The target was lysozyme from Ferrovum sp.

Target sequence: MSNWLQIAVPFVQTEEGCRLTAYPDPVSGGDPWTIGYGATGPHIIEGLVWTQEQADTDLKARLTVLGNTILAAAKVALNDNQLAALMDFAYNEGLWALLDTSTLWRFLQQGDYDEAAAQFPLWDIACGRPVMGLETRRMRERTLFLTPVQTA

Starting binder sequence: RNFRRRVRRLLRREGRRLLRRLRRRPRVSRHEFNRLFNRYGIDILMEEVDEELVREPLELHSLIVRRNGGIIDEESVREIIEEFLA

Modelled complex:
């Protein structure tokens, strides 16, 4: 398992929480159903039950895809902490929000790491209002992004 | 080989799922849209493990967001997806 995946998995597990029985979308009262650490998909339906191992395996797979996608898109160097922070952001706020519309990504591609880090707290809105839980998550991502990686 | 055709099939499938969800609440903030799009877009990446697959969803996302502004409307999303996949 890659070092950035070893960092990101427990970070996301702490932030998302885990449910082992599929639960409905509160807006629809049904589909899309959610399970594990926020997983959705065409096979996640009412009545699905996962073991903890299935939930962890699914999260690792999703984060592996996100981490590799972010690395392929980046024009600058990312250390393992920076990548893990971006992976949590992408998992929660959206990969395409990060890559397409975020000022965070634009600063990052210019090599402006400190300016990029300052953008994390600005992504604290849900349903048109600031949410303390999101602000806290964004600050943890920023702290991780700014934490130097120890060189072996 | 028919890489683009496979990606567009997945986009059509996930686009129908996204639109079905949006019909339940047809006007959403950009932030909520980004999260919904992310859920269905990650499903595409999980089925086709190829980092280049982000390009088509990225272009589609950009078209939707830039045409709608701060509130994203289901009818606009449907029209853009239909045009994109034509």

All structures and effects described here came from computational prediction, and none was confirmed by experiment.

In trial 1, F37I was predicted to make the binder far inferior to the starting design. Phe37, on the binder's second helix, had packed against target Trp96, and the variant could not be placed on the target with confidence. A shorter, β-branched side chain probably could not replace the broad aromatic surface facing the tryptophan.

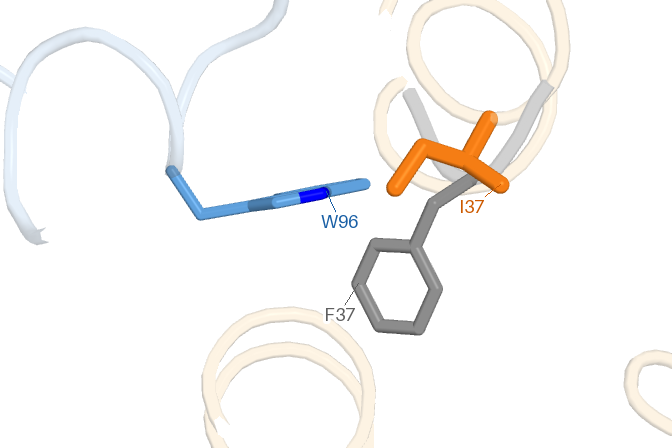
F37I beside target Trp96, with the old side chain in gray, the new one in orange and the target in blue. Dashes in these pictures mark polar contacts in a single prediction; a bond that most other predictions lack is treated as absent in the text.

In trial 2, introducing Y40W/D43N/V54K was expected to lower binding sharply, and no reliable complex emerged. Binder Tyr40 had only grazed target Pro32, whereas Asp43 had formed a salt bridge with target Arg62, and Val54, on the third helix, had rested against target Thr69 and Trp96. Neutralizing the aspartate or placing a charge beside the tryptophan could each have been costly, but the effects were not separated.

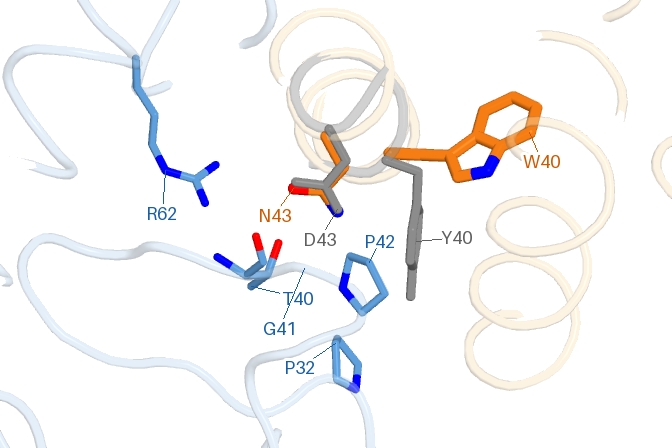
D43N and Y40W near target Pro32, Thr40 and Arg62.

With R13Q/N38H/Y40F in trial 3, the modelled binder was an essentially unchanged partner, and the starting design remained the current lead. Binder Asn38 had hydrogen-bonded to the target backbone at Ala90, Tyr91 and Leu95. Histidine kept only the Leu95 bond, along with packing on Gly94, which suggested some latitude here. The marginal contacts of binder Arg13 and Tyr40 disappeared, as did that of Arg21 with target Pro32.

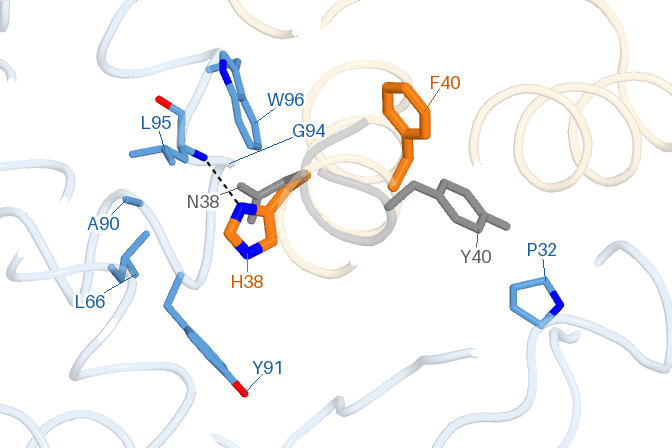
N38H and Y40F with target Pro32, Ala90, Tyr91, Gly94 and Leu95.

In trial 4, N34S/R39E/P57M made the binder inferior to the current lead in predicted binding. Binder Ser34 lost the contact that asparagine had made with target Ala97, while Met57, like proline, packed on target Trp96. Glu39 gained a hydrogen bond to target Thr40 but placed a negative charge near Asp25, possibly an unfavorable pairing. Binder Arg21 and Arg25 also lost packing on the target loop bearing Asp25 and Val27.

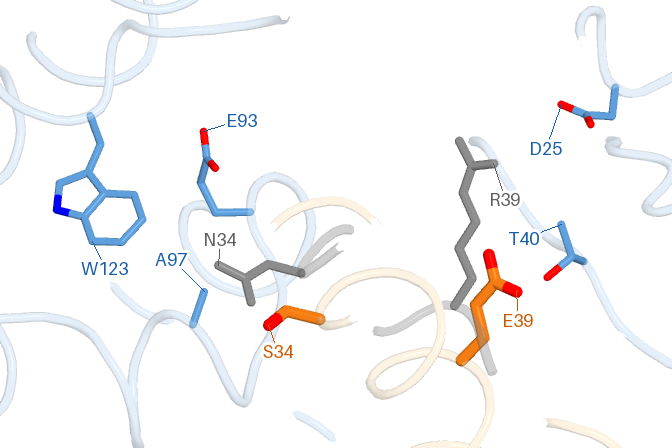
R39E and N34S with target Asp25, Thr40 and Ala97.

In trial 5, introducing H61F was predicted to weaken binding greatly, leaving the binder's placement uncertain. His61, on the third helix, had packed against target Trp96 and Asp100 and hydrogen-bonded to the latter. A wholly nonpolar ring may have been a poor neighbor for that carboxylate.

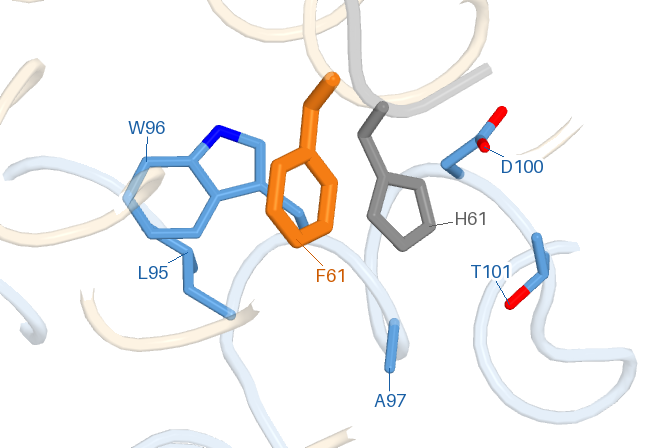
H61F, overlaid on the earlier design's pose, near target Trp96 and Asp100.

With G41V in trial 6, the target was expected to find the binder a much looser partner. Binder Gly41, in the second helix, had lain just within reach of target Trp96, and the variant yielded no dependable binding mode. The glycine probably left room that a branched side chain would crowd.

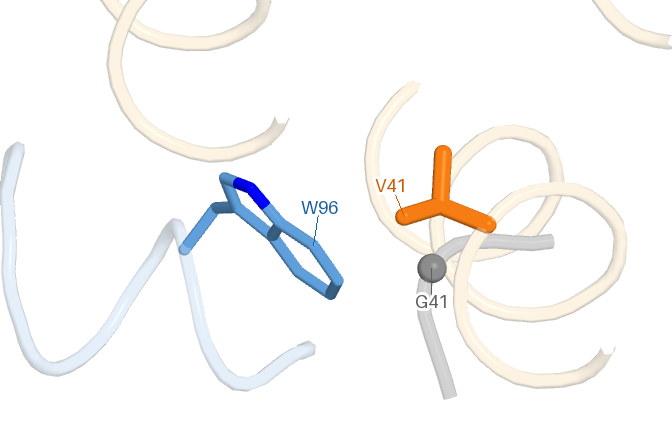
G41V next to target Trp96.

In trial 7, R17A left the binder's predicted binding below that of the current lead. Arg17, on the first helix, had lain against target Gly41 and Pro42, and alanine made no steady contact, presumably being too short to reach that loop. Binder Arg21 also lost its packing on target Asp25.

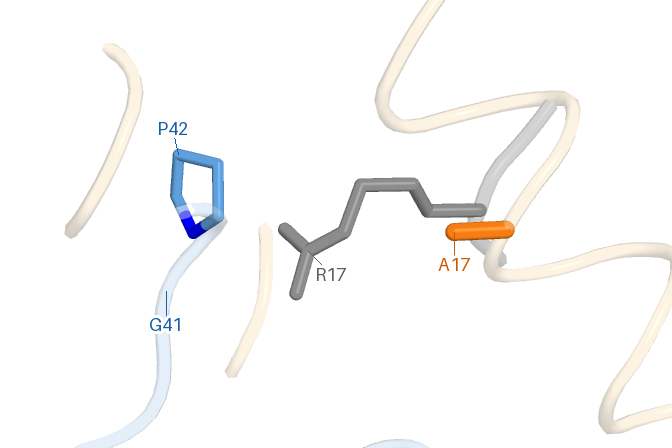
R17A opposite target Gly41 and Pro42.

In trial 8, introducing I42L raised predicted binding, and the variant became the current lead. Binder Ile42 had packed on target Leu66, whereas leucine packed on Arg62. The gain came despite loss of the binder's Asp43 salt bridge to target Arg62 and its Asn38 hydrogen bond to target Tyr91. Leucine may have suited the second helix or the local surface better, but the contacts alone did not explain the result.

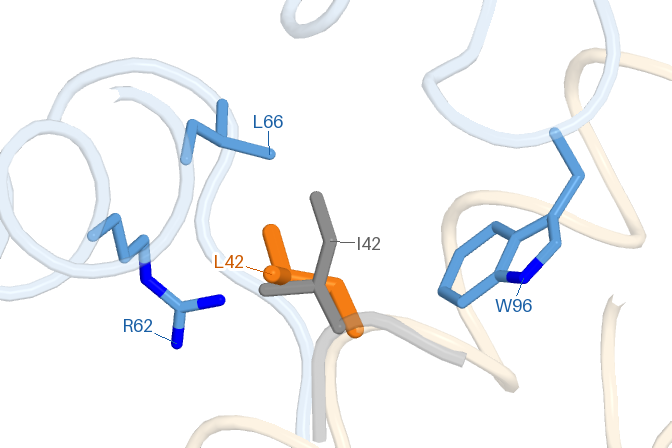
I42L among target Arg62, Leu66 and Trp96.

With R17Y/R35L/D43L in trial 9, the binder was modelled as a far looser partner with no well-defined position. In the current lead, binder Arg17 formed a salt bridge with target Asp31, and Asp43 lay against target Gly41 and Pro42. Binder Arg35 paired with target Glu93, hydrogen-bonded to Asn92 and packed on Leu134, although it sat near the like-charged Arg138. Stripping these charges from a polar interface plausibly did the damage, though no single mutation could be blamed.

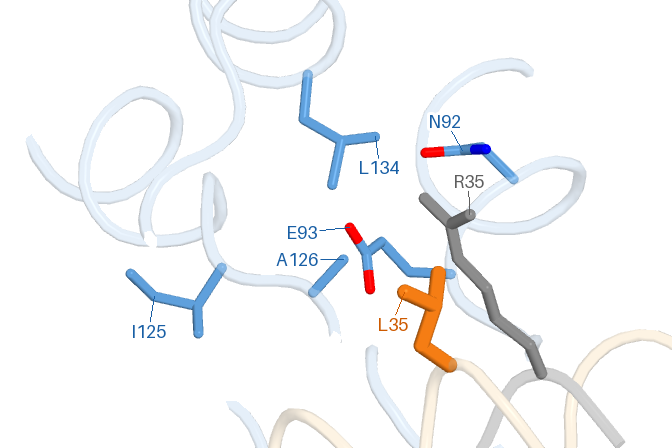
R35L with target Asn92, Glu93 and Leu134.

In trial 10, F37V/R39P/E51M was predicted to make the binder far inferior to the current lead, and no trustworthy complex was obtained. Valine, like isoleucine earlier, removed the binder's aromatic ring from target Trp96. Proline replaced binder Arg39, which had formed a salt bridge with target Asp25 and packed on Thr40, and may also have distorted the second helix. Methionine replaced binder Glu51, a hydrogen-bond partner of target Asn68. Any of these could have contributed.

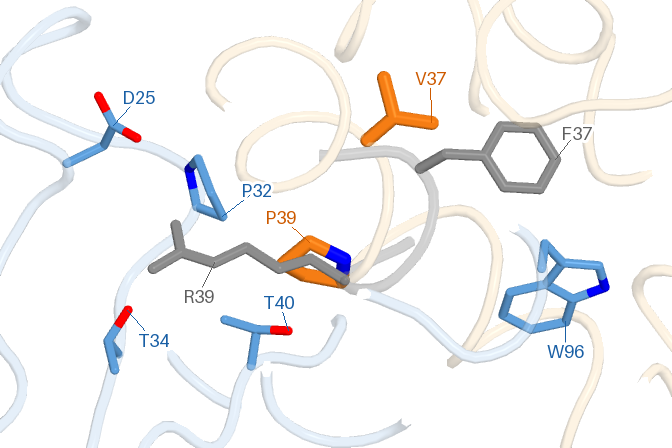
R39P and F37V, overlaid on the earlier design's pose, with target Asp25, Thr40 and Trp96.

In trial 11, introducing E51Q lowered computed binding substantially. Glu51, on the binder's third helix, had hydrogen-bonded to target Asn68 and packed on Asn68 and Thr69, while glutamine merely brushed Asn68 and Ala72. The binder regained the Asp43 salt bridge but lost the Arg39 bridge to target Asp25 and the Ser62 backbone bond to target Asp100. These distant changes suggested that the carboxylate influenced how the whole binder sat.

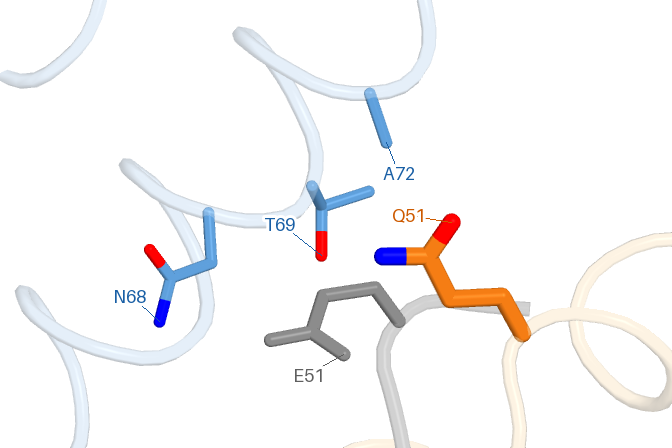
E51Q near target Asn68, Thr69 and Ala72.

With R21M/L45F/R66Q in trial 12, the target was predicted to find the binder a much weaker partner, and its orientation was unresolved. Binder Arg21 had packed on target Asp25, Val27 and Pro32 and formed a salt bridge with Asp25, which methionine could not do. Binder Leu45 had sat against target Val65 and Trp96, where phenylalanine may have been too bulky. Binder Arg66 had scarcely reached target Asp100 and seemed a less likely cause.

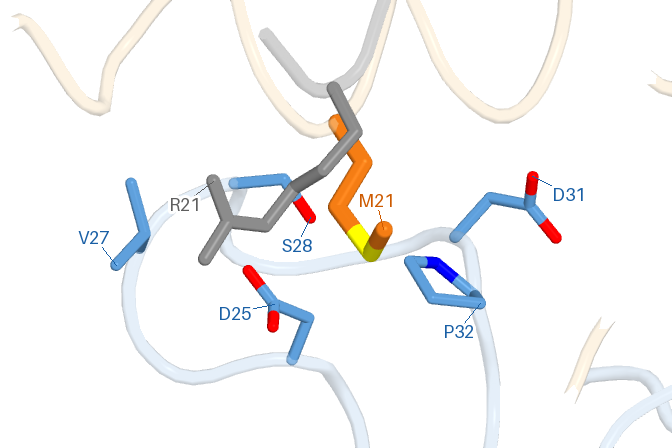
R21M facing target Asp25, Val27 and Pro32.

In trial 13, R21S/M46W/V65A put the binder far below the current lead in expected binding, again without a credible arrangement. Serine had neither the charge nor the reach of binder Arg21. Tryptophan may have crowded the site where binder Met46 met target Ala61, Arg62 and Val65, and alanine shortened binder Val65, which had touched target Thr101. Both trials that replaced Arg21 fared badly, but neither isolated it.

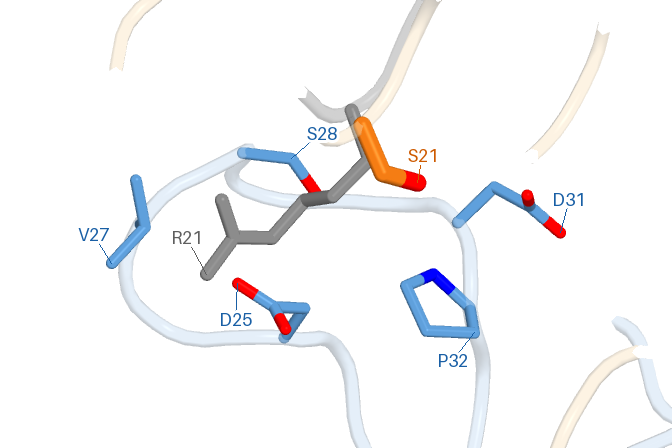
R21S, overlaid on the earlier design's pose, facing target Asp25, Val27 and Pro32.

In trial 14, introducing P57L increased predicted binding, and the mutation joined I42L in the current lead. Both proline and leucine packed on target Trp96, but leucine probably offered a larger nonpolar surface and a more regular third helix. Binder Leu42 gained contact with target Val65, and the Asp43 salt bridge to target Arg62 returned. Methionine had also reached Trp96 from this position, but its effect had been confounded by accompanying mutations.

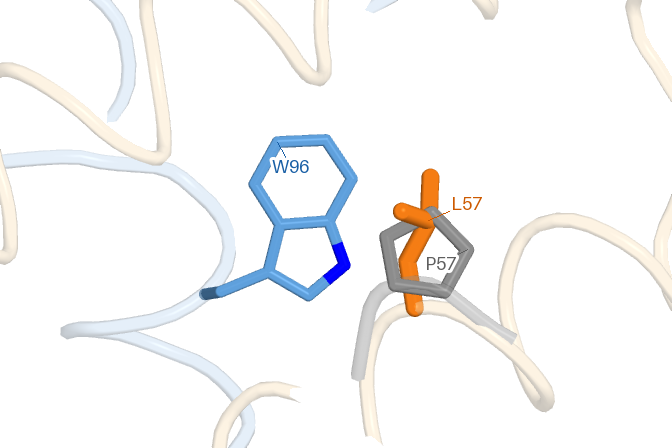
P57L against target Trp96.

With V7T/R25E/A86S in trial 15, the binder was modelled as a tighter partner, and all three mutations entered the current lead. Binder positions 7 and 86 made no steady target contact before or after, and Glu25, in a loop, touched target Val27 less than arginine had. Binder His31 gained packing on target Trp123 while losing Ala126 and its hydrogen bonds to Glu93 and Ile125. Binder Glu32 bonded to the target's Cys127 backbone, and Arg35 packed on Glu93. The benefit appeared indirect and could not be assigned to one mutation.

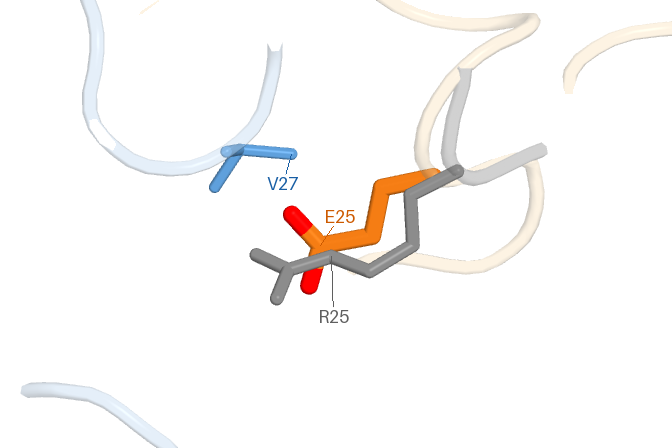
R25E beside target Val27.

In trial 16, H61Y left predicted binding on par with the current lead and was not retained. Binder Tyr61 kept the packing on target Trp96 and Asp100 and added Ala97, but lacked histidine's hydrogen bond to Asp100. Binder Asn38 regained its bond to target Tyr91, while Met46 lost target Val65 and Ser62 lost target Asp100. Given the earlier phenylalanine result, ring polarity may have mattered more than the hydrogen bond itself, although the two trials used different backgrounds.

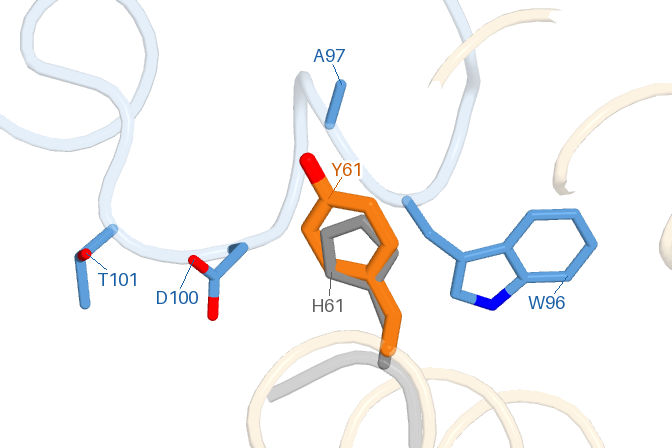
H61Y with target Trp96, Ala97 and Asp100.

The best design carried V7T/R25E/I42L/P57L/A86S. It had a confidently modelled interface and far better predicted binding than the starting design.

Final binder sequence: RNFRRRTRRLLRREGRRLLRRLRREPRVSRHEFNRLFNRYGLDILMEEVDEELVRELLELHSLIVRRNGGIIDEESVREIIEEFLS

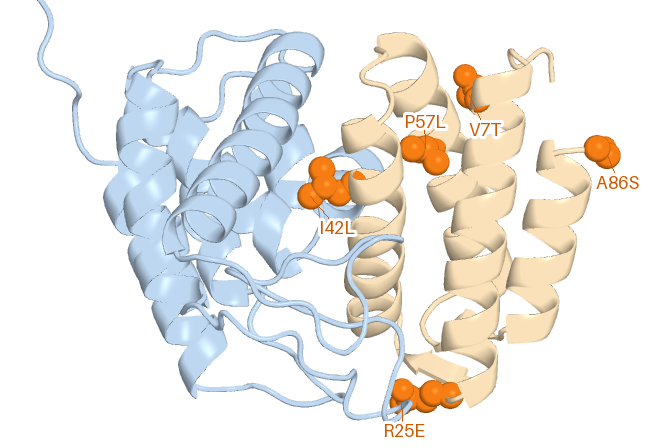
The final complex, with the target in pale blue, the binder in pale orange and side chains that differ from the start as orange spheres.

Overall, the predictions favored a close-fitting, largely nonpolar surround for target Trp96, supplied by binder Phe37, Leu45, Leu57, Leu58 and His61, with glycine at position 41. Binder Leu42 and Met46 extended this surface over the target helix bearing Arg62 and Val65. Leucine was preferred to isoleucine at 42 and to proline at 57, and position 61 accepted a polar ring, histidine or tyrosine, beside target Asp100.

Around this core, the favored design matched the target's charges, with binder Arg21 and Arg39 facing Asp25, Arg35 facing Glu93, and Asp43 facing Arg62, although these pairings were not tested singly. It also kept the long Arg17 against target Gly41 and Pro42, a backbone hydrogen-bond partner at binder position 38, and Glu51, even though that residue made no steady contact in the final model. The clearest changes to avoid were isoleucine at binder position 37, valine at 41, phenylalanine at 61, glutamine at 51 and, less severely, alanine at 17.